The binder, a nanobody, covers a largely hydrophobic surface of a DUF2283 domain-containing protein, where leucines and a methionine on the strands lie beside loop prolines and a few charged side chains. Every structure and binding change described here is a computational prediction rather than an observation.

Target: MHTYRRVRLTPSKEVIVVEENEPINPPDLEMWAVYNPKGERVGLYLSDEEAAAECLDRTKKAKKFQNGVKATKAKKKK

Starting binder: QVQLQESGGGLEQAGDSLRLSCAASGLTFIVLATGWFRQAPGKEREFVAYIYSNGGRTYYTNSVKGRFTISRDNAKNTVYLQMNSLKPEDTAVYYCARYDLDTSSGQNEFEVYWGQGTQVTVSS

The predicted pose of the binder on its target:
């Protein structure tokens, strides 16, 4: 399952996960990051809504790909 | 490669106005935000203003609110800082900075680009 987290971007190119209610002050930039099930960051978005939608879309696509791989392996065994 | 070039700095009197420009050139993926920082002699670089690419929302440090206005002209790929009611305390080298999203690898990574700086001097 993909997840999304609130992050702050620093002028030093850091991406730091922050708590939901933690204040983010200049010069840091508030964004939302999407993470795959391995915990790797796969996207950055300016709004909570964009990140949430992308998170759901990627989780949905990952399930379809996994089902396709299972179908392919079943054909090879036959 | 993105390059940022500041211009418009100079010597002004207190109470005067000045407009800085930050022009970008080179390859661009996705621009997240553009902003201005300044560094006075013997001090650390400090945030002045940001403008977001999405929706154009702006943020200012407290000492410049109501005096400085950041704006963007997308057709010219340029961000401006209008500085009104200048004070001697505004004397600094002004740098523009831009946060970009690099999508070239199939993973979204952010980049920060800096300009060379432009001197603003405000005498009393």
């Amino acid at each position: 399952m993909h997840t999304y987290r609130r992050v702050r971007l620093t002028p030093s190119k850091e991406v730091i996960v922050v708590e939901e209610n933690e204040p983010i002050n200049p010069p840091d930039l508030e964004m939302w990051a999407v993470y795959n099930p391995k915990g790797e960051r796969v996207g950055l978005y300016l709004s909570d809504e964009e990140a949430a939608a992308e998170c759901l879309d990627r989780t949905k696509k990952a399930k379809k790909f996994q089902n396709g791989v299972k179908a392919t392996k079943a054909k090879k065994k036959k | 490669q993105v390059q940022l070039q500041e211009s418009g700095g100079g010597l002004e009197q207190a109470g005067d106005s000045l407009r800085l420009s930050c022009a970008a050139s080179g390859l661009t993926f996705i621009v997240l935000a553009t902003g201005w920082f300044r560094q006075a002699p013997g001090k650390e670089r400090e945030f002045v203003a940001y403008i977001y690419s999405n929706g154009g929302r702006t943020y200012y440090t407290n000492s410049v609110k109501g005096r400085f206005t950041i704006s963007r002209d997308n057709a010219k790929n340029t961000v401006y800082l209008q500085m009104n009611s200048l004070k001697p305390e505004d004397t600094a080298v002004y740098y523009c900075a831009r946060y970009d999203l690099d999508t070239s690898s199939g993973q979204n990574e952010f980049e920060v680009y800096w300009g060379q700086g432009t001197q603003v001097t405000v005498s009393s």

Numbering runs sequentially along each chain and follows no antibody scheme. Swaps are always in the binder. Each mutant is made from and compared with the reference, the best design so far, beginning with the starting binder.

## Mutant 1

Tyr50His changes a CDR2 residue that rests on target Pro27 and hydrogen-bonds to its backbone. Phe110Met changes a CDR3 ring lying against target Leu9, Lys13, Glu14, Val15 and Leu44. Predicted affinity is about the same, so the reference stays. His50 loses the hydrogen bond but touches target Pro26, Pro27 and Leu29, while Met110 keeps only Leu9 and Lys13. New bonds from binder Tyr52 and Arg57 to target Glu30 may offset the losses.

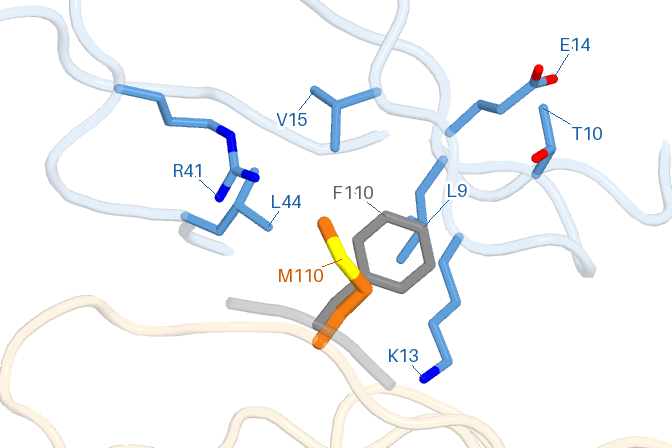
Phe110Met near target Leu9, Lys13, Val15 and Leu44, with the old side chain gray, the new one orange and target residues blue. The close-ups each come from a single predicted structure, whose polar contacts are dashed; only those that persist from model to model count as bonds in the text.

## Mutant 2

In CDR3, Leu101Phe enlarges a side chain touching target Leu44, and Glu111Arg reverses a charge paired with target Lys13. The calculation disfavors the pair. No reliable bound structure emerges; crowding by the ring or repulsion from the lysine could be responsible.

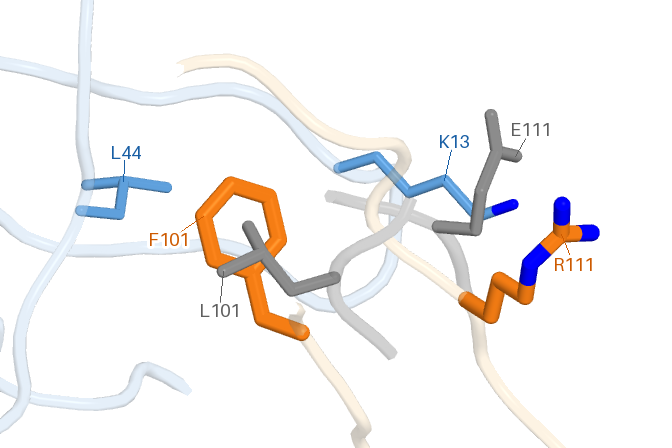
Leu101Phe and Glu111Arg with target Lys13 and Leu44.

## Mutant 3

Tyr52Trp enlarges a CDR2 ring resting on target Leu29 and Leu46. Gln107Arg and Asn108Ser alter CDR3 residues that only graze the target, at Val42 and along Arg41 to Tyr45 respectively. The modelled interaction gets much stronger, and all three swaps enter the reference.

Trp52 keeps both leucine contacts. Arg107 forms a salt bridge with target Glu40 and a hydrogen bond to the Arg41 backbone, while Ser108 settles against target Gly43 and Leu44. A broader ring and a better-seated CDR3 may both contribute.

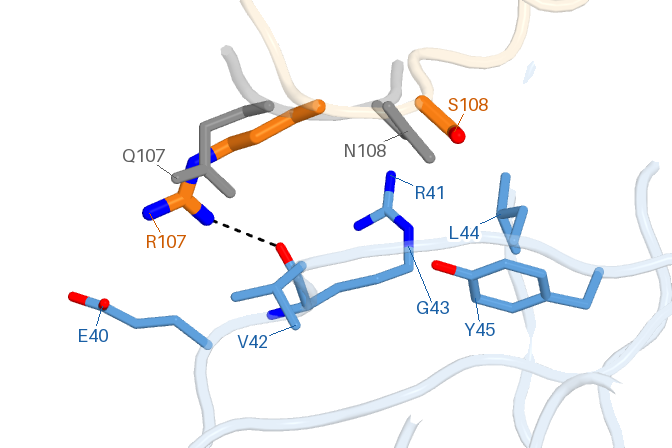
Asn108Ser and Gln107Arg beside target Glu40 through Tyr45.

## Mutant 4

Arg107Asp reverses the charge paired with target Glu40, and Glu111Asp shortens the partner of target Lys13. Predicted affinity hardly moves, and neither swap is kept. Asp111 preserves its salt bridge, but Asp107 merely brushes target Val42, and binder Trp52 leaves target Leu46. The bridge to Glu40 therefore seems dispensable.

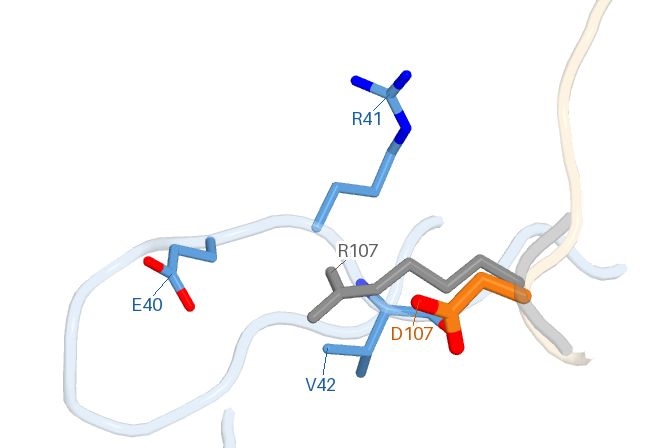
Arg107Asp near target Glu40, Arg41 and Val42.

## Mutant 5

Leu32Arg puts a charge in CDR1, where leucine touches target Leu29 and Met31. Phe110Tyr adds a hydroxyl to the ring against target Leu9, Thr10, Lys13 and Val15. Predicted affinity falls sharply, and the binder cannot be placed with confidence. Both swaps bring polar groups into mostly nonpolar contacts, where shedding water may be costly.

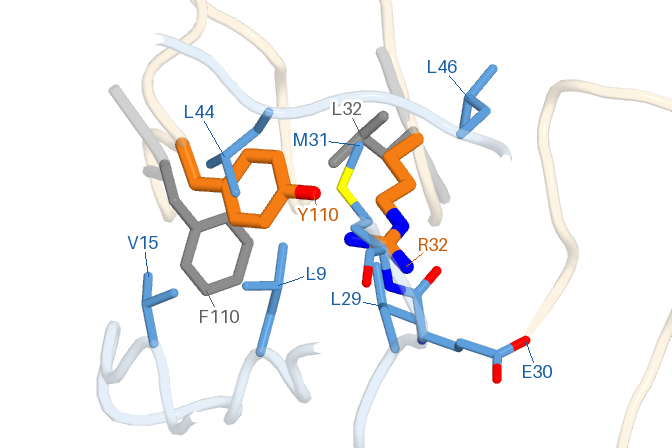
Phe110Tyr and Leu32Arg laid onto the reference pose, near target Leu9, Val15, Leu29 and Met31.

## Mutant 6

Trp52Tyr restores the smaller ring over target Leu29 and Leu46, while Arg107Ser removes the side chain reaching target Glu40 and Arg41. The modelled interaction gets weaker. Tyr52 keeps Leu29 and bonds to the target Glu30 backbone, but loses Leu46. Ser107 makes a backbone hydrogen bond with target Leu44, while binder Ser108 trades its packing for a bond to Arg41. The new bonds apparently do not repay the losses.

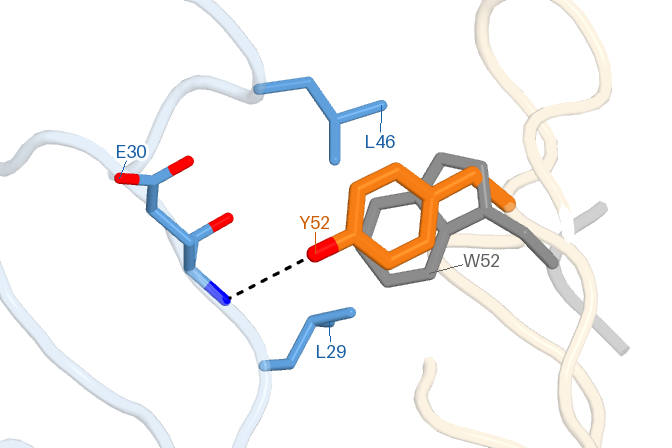
Trp52Tyr with target Leu29, Glu30 and Leu46.

## Mutant 7

Tyr50His, at a site now touching target Pro26, Pro27 and Leu29, is combined with Leu101Phe, beside target Leu44. This mutant is strongly disfavored by the calculation and has no dependable pose. His50 was tolerated in mutant 1, whereas Phe101 also appeared in mutant 2, so suspicion falls on excess bulk at 101.

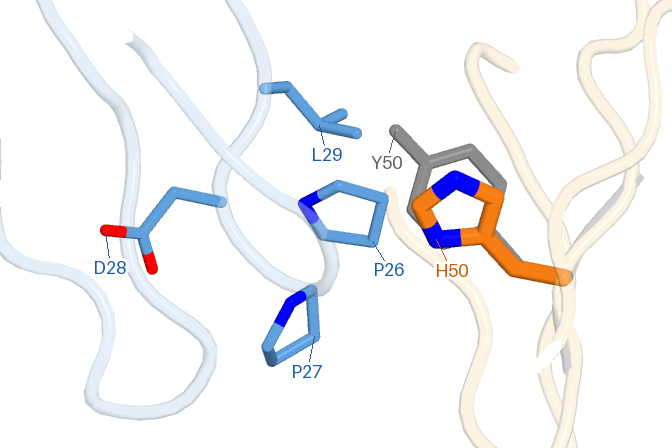
Tyr50His laid onto the reference pose, beside target Pro26 through Leu29.

## Mutant 8

Tyr99Glu replaces a CDR3 ring that touches target Pro11 and Leu29 and bonds to the Pro27 backbone. Ser108Met lengthens the residue against target Gly43 and Leu44, and Glu111Asp shortens the partner of target Lys13. Predicted affinity drops steeply, with no trustworthy complex. Since Asp111 was tolerated before, charge at 99 or bulk at 108 is the likelier cause.

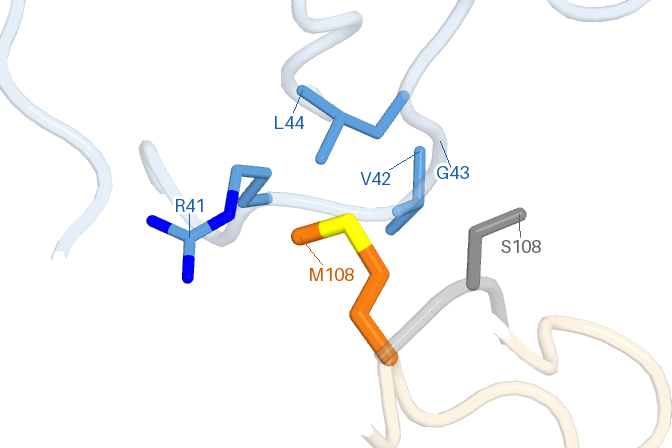
Ser108Met beside target Arg41 through Leu44.

## Mutant 9

Trp52Tyr, over target Leu29 and Leu46, accompanies Arg107Tyr and Ser108Gly, which replace residues contacting target Glu40, Arg41, Gly43 and Leu44. The calculation disfavors the combination. Tyr52 retains both leucines, Tyr107 pairs backbones with target Leu44, and Gly108 bonds to Arg41. Elsewhere, packing is both gained and lost. The contacts give no clear explanation, though sharing Tyr52 with mutant 6 hints that tryptophan suits this site better.

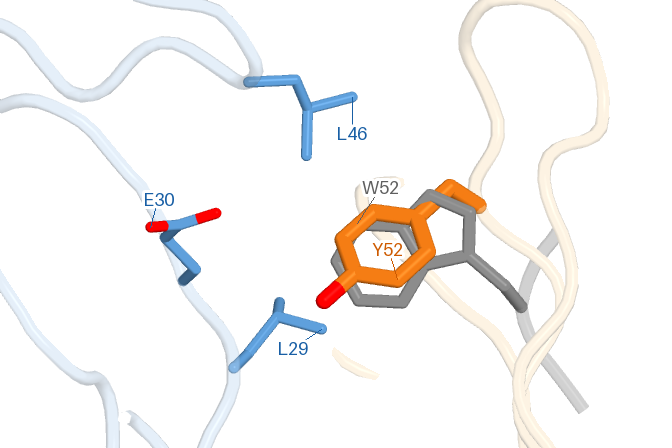
Trp52Tyr near target Leu29, Glu30 and Leu46.

## Mutant 10

Arg107Glu places an acid where arginine pairs with target Glu40, and Glu109Tyr replaces a CDR3 acid that just grazes target Arg41. The modelled interaction becomes far weaker, leaving no credible pose. Repulsion at 107 is an incomplete explanation, because aspartate was tolerated there; a bulky, uncharged residue at 109 may matter more.

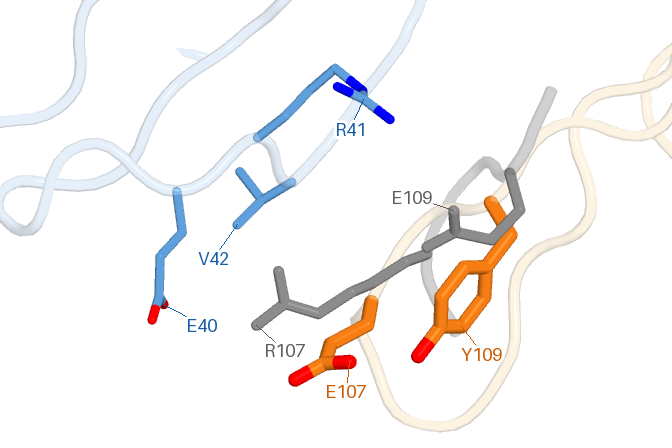
Arg107Glu and Glu109Tyr with target Glu40, Arg41 and Val42.

## Mutant 11

Leu32Glu charges the contact with target Leu29 and Met31, Ser108Gln enlarges the residue against target Gly43 and Leu44, and Glu111Gln neutralizes the partner of target Lys13. There is a large fall in predicted affinity, and the binder's placement is uncertain. A buried charge, crowding and a lost salt bridge are all plausible causes.

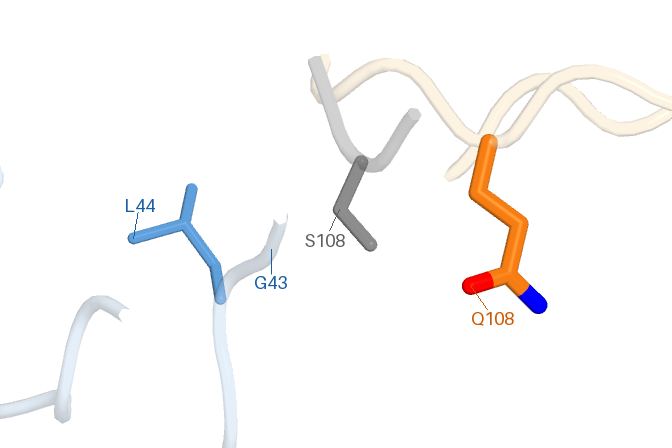
Ser108Gln laid onto the reference pose, beside target Gly43 and Leu44.

## Mutant 12

Phe29Gly removes a CDR1 ring with no consistent target contact, and Glu109Asp shortens the acid grazing target Arg41. Predicted affinity rises, and both swaps join the reference.

Gly29 stays out of contact, but Asp109 forms a salt bridge with target Arg41. Binder Arg107 now makes two hydrogen bonds to the target Leu44 backbone and lies against Tyr45, while binder Ser108 leaves Gly43 and Leu44. The shorter acid may help seat CDR3 along this strand, although an indirect effect of Gly29 cannot be excluded.

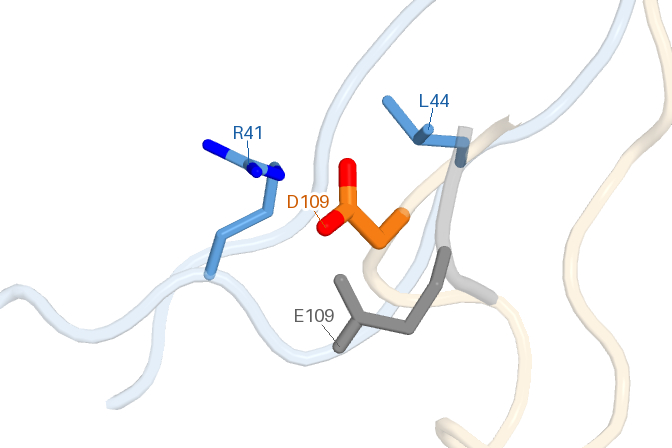
Glu109Asp with target Arg41 and Leu44.

## Mutant 13

Ala33Asp adds a charge in CDR1 against target Leu29. Arg107Ile replaces the residue contacting target Leu44 and Tyr45, and Val112Ile enlarges a CDR3 residue touching target Pro11 and Lys13. The calculation heavily disfavors this mutant and finds no convincing complex. An acid against leucine is a likely liability, though either isoleucine could also fit poorly.

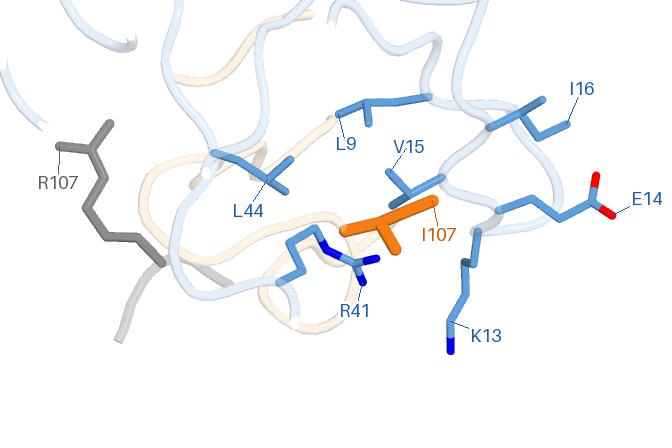
Arg107Ile laid onto the reference pose, with target residues including Val15, Arg41 and Leu44.

## Mutant 14

Phe110Val shrinks the ring spanning target Leu9, Lys13, Glu14, Val15 and Leu44, while Glu111Lys reverses the charge facing Lys13. The modelled interaction weakens greatly, and no pose is well supported. Valine probably covers too little of this patch, and the two lysines may repel.

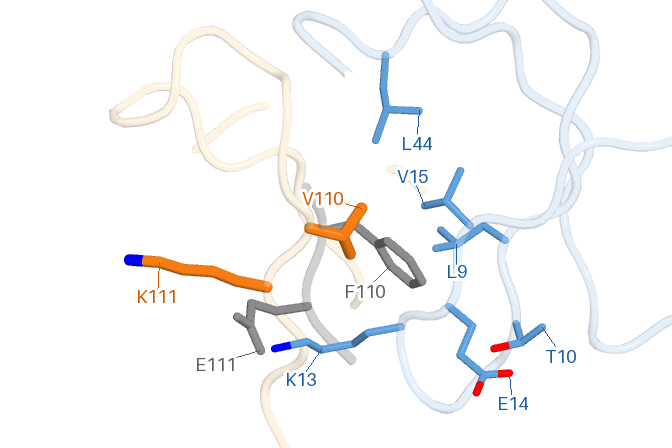
Phe110Val and Glu111Lys near target Leu9, Lys13, Val15 and Leu44.

## Mutant 15

Ser108Gln changes a residue now bonded to target Arg41 and touching Val42. Phe110Ile puts a branched side chain on the patch around target Leu9 and Val15. Predicted affinity falls a long way, without a reliable structure. Glutamine may be too long, or isoleucine may lack the reach that phenylalanine and methionine offer.

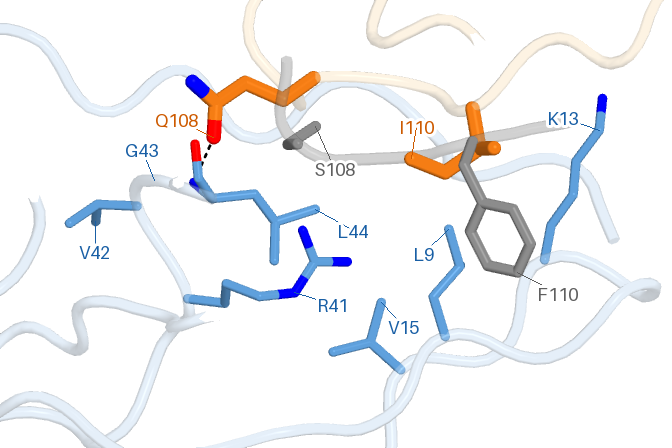
Phe110Ile and Ser108Gln with target Leu9, Val15, Arg41 and Val42.

## Mutant 16

Tyr50Phe removes a hydroxyl near target Pro26, Pro27 and Leu29. Tyr99Leu replaces the residue touching target Pro11 and Leu29 and bonding to Pro27, and Arg107Leu alters the contact with target Leu44 and Tyr45. The set is strongly disfavored by the calculation, with the binding mode unresolved. Losing the ring and hydrogen bond at 99 would fit mutant 8, but the other swaps may contribute.

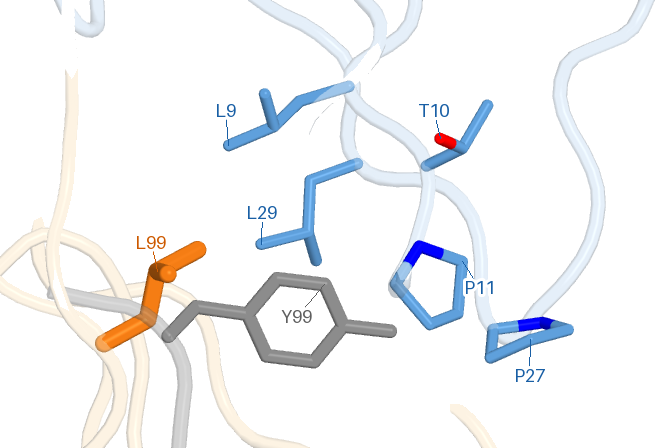
Tyr99Leu near target Pro11, Pro27 and Leu29.

## Mutant 17

In CDR2, Tyr50Ile removes the ring against target Pro26, Pro27 and Leu29, and Asn54Ser shortens a residue touching target Leu46. The modelled interaction gets stronger, making this the new reference. Ile50 touches only Pro26 and Ser54 has no lasting contact, but binder Trp52 now reaches target Pro26. The smaller neighbor may let tryptophan settle there, though the contacts alone explain the gain poorly.

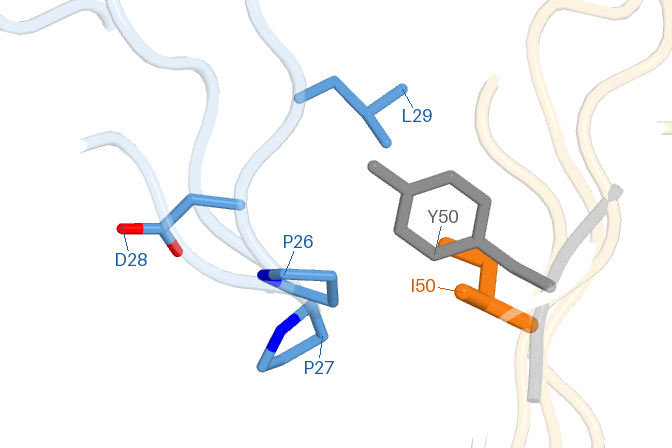
Tyr50Ile beside target Pro26 through Leu29.

## What the target wants

The best design is mutant 17, carrying Phe29Gly, Tyr50Ile, Tyr52Trp, Asn54Ser, Gln107Arg, Asn108Ser and Glu109Asp. Its predicted affinity is far above the starting binder's, and its interface is modelled with confidence.

Final binder: QVQLQESGGGLEQAGDSLRLSCAASGLTGIVLATGWFRQAPGKEREFVAIIWSSGGRTYYTNSVKGRFTISRDNAKNTVYLQMNSLKPEDTAVYYCARYDLDTSSGRSDFEVYWGQGTQVTVSS

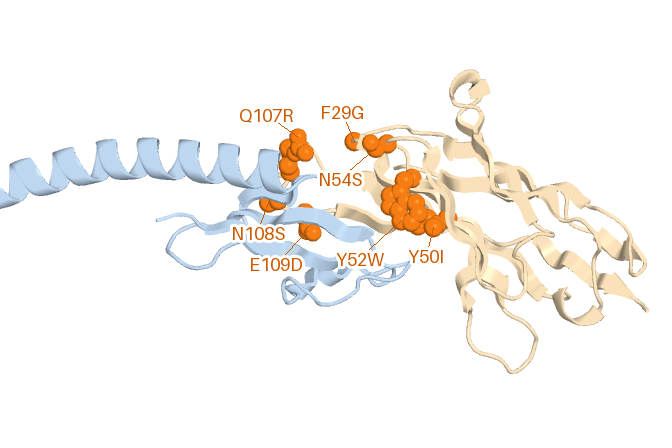
The final complex, with the target pale blue, the binder pale orange and side chains that differ from the start as orange spheres.

The predictions favor hydrophobic cover for target Pro26, Pro27, Leu29 and Met31, supplied by binder Leu32, Ala33, Ile50, Trp52, Tyr59 and framework Phe37 and Phe47. Binder Tyr99 adds both a ring and a hydrogen bond to the target backbone, while Leu101, Phe110 and Val112 extend the packing across target Leu44, Leu9, Val15 and Pro11.

Along target Arg41 to Tyr45, they favor binder Arg107 for backbone bonding and packing, with a small residue at 108. Acids at binder 109 and 111 complement target Arg41 and Lys13.

Because swaps always came in groups, the cautions are inferences. The predictions argue against charges at binder 32, 33 and 99, a ring at 101, long side chains at 108, tyrosine or short branched residues at 110, and loss of the acid at 109 or 111.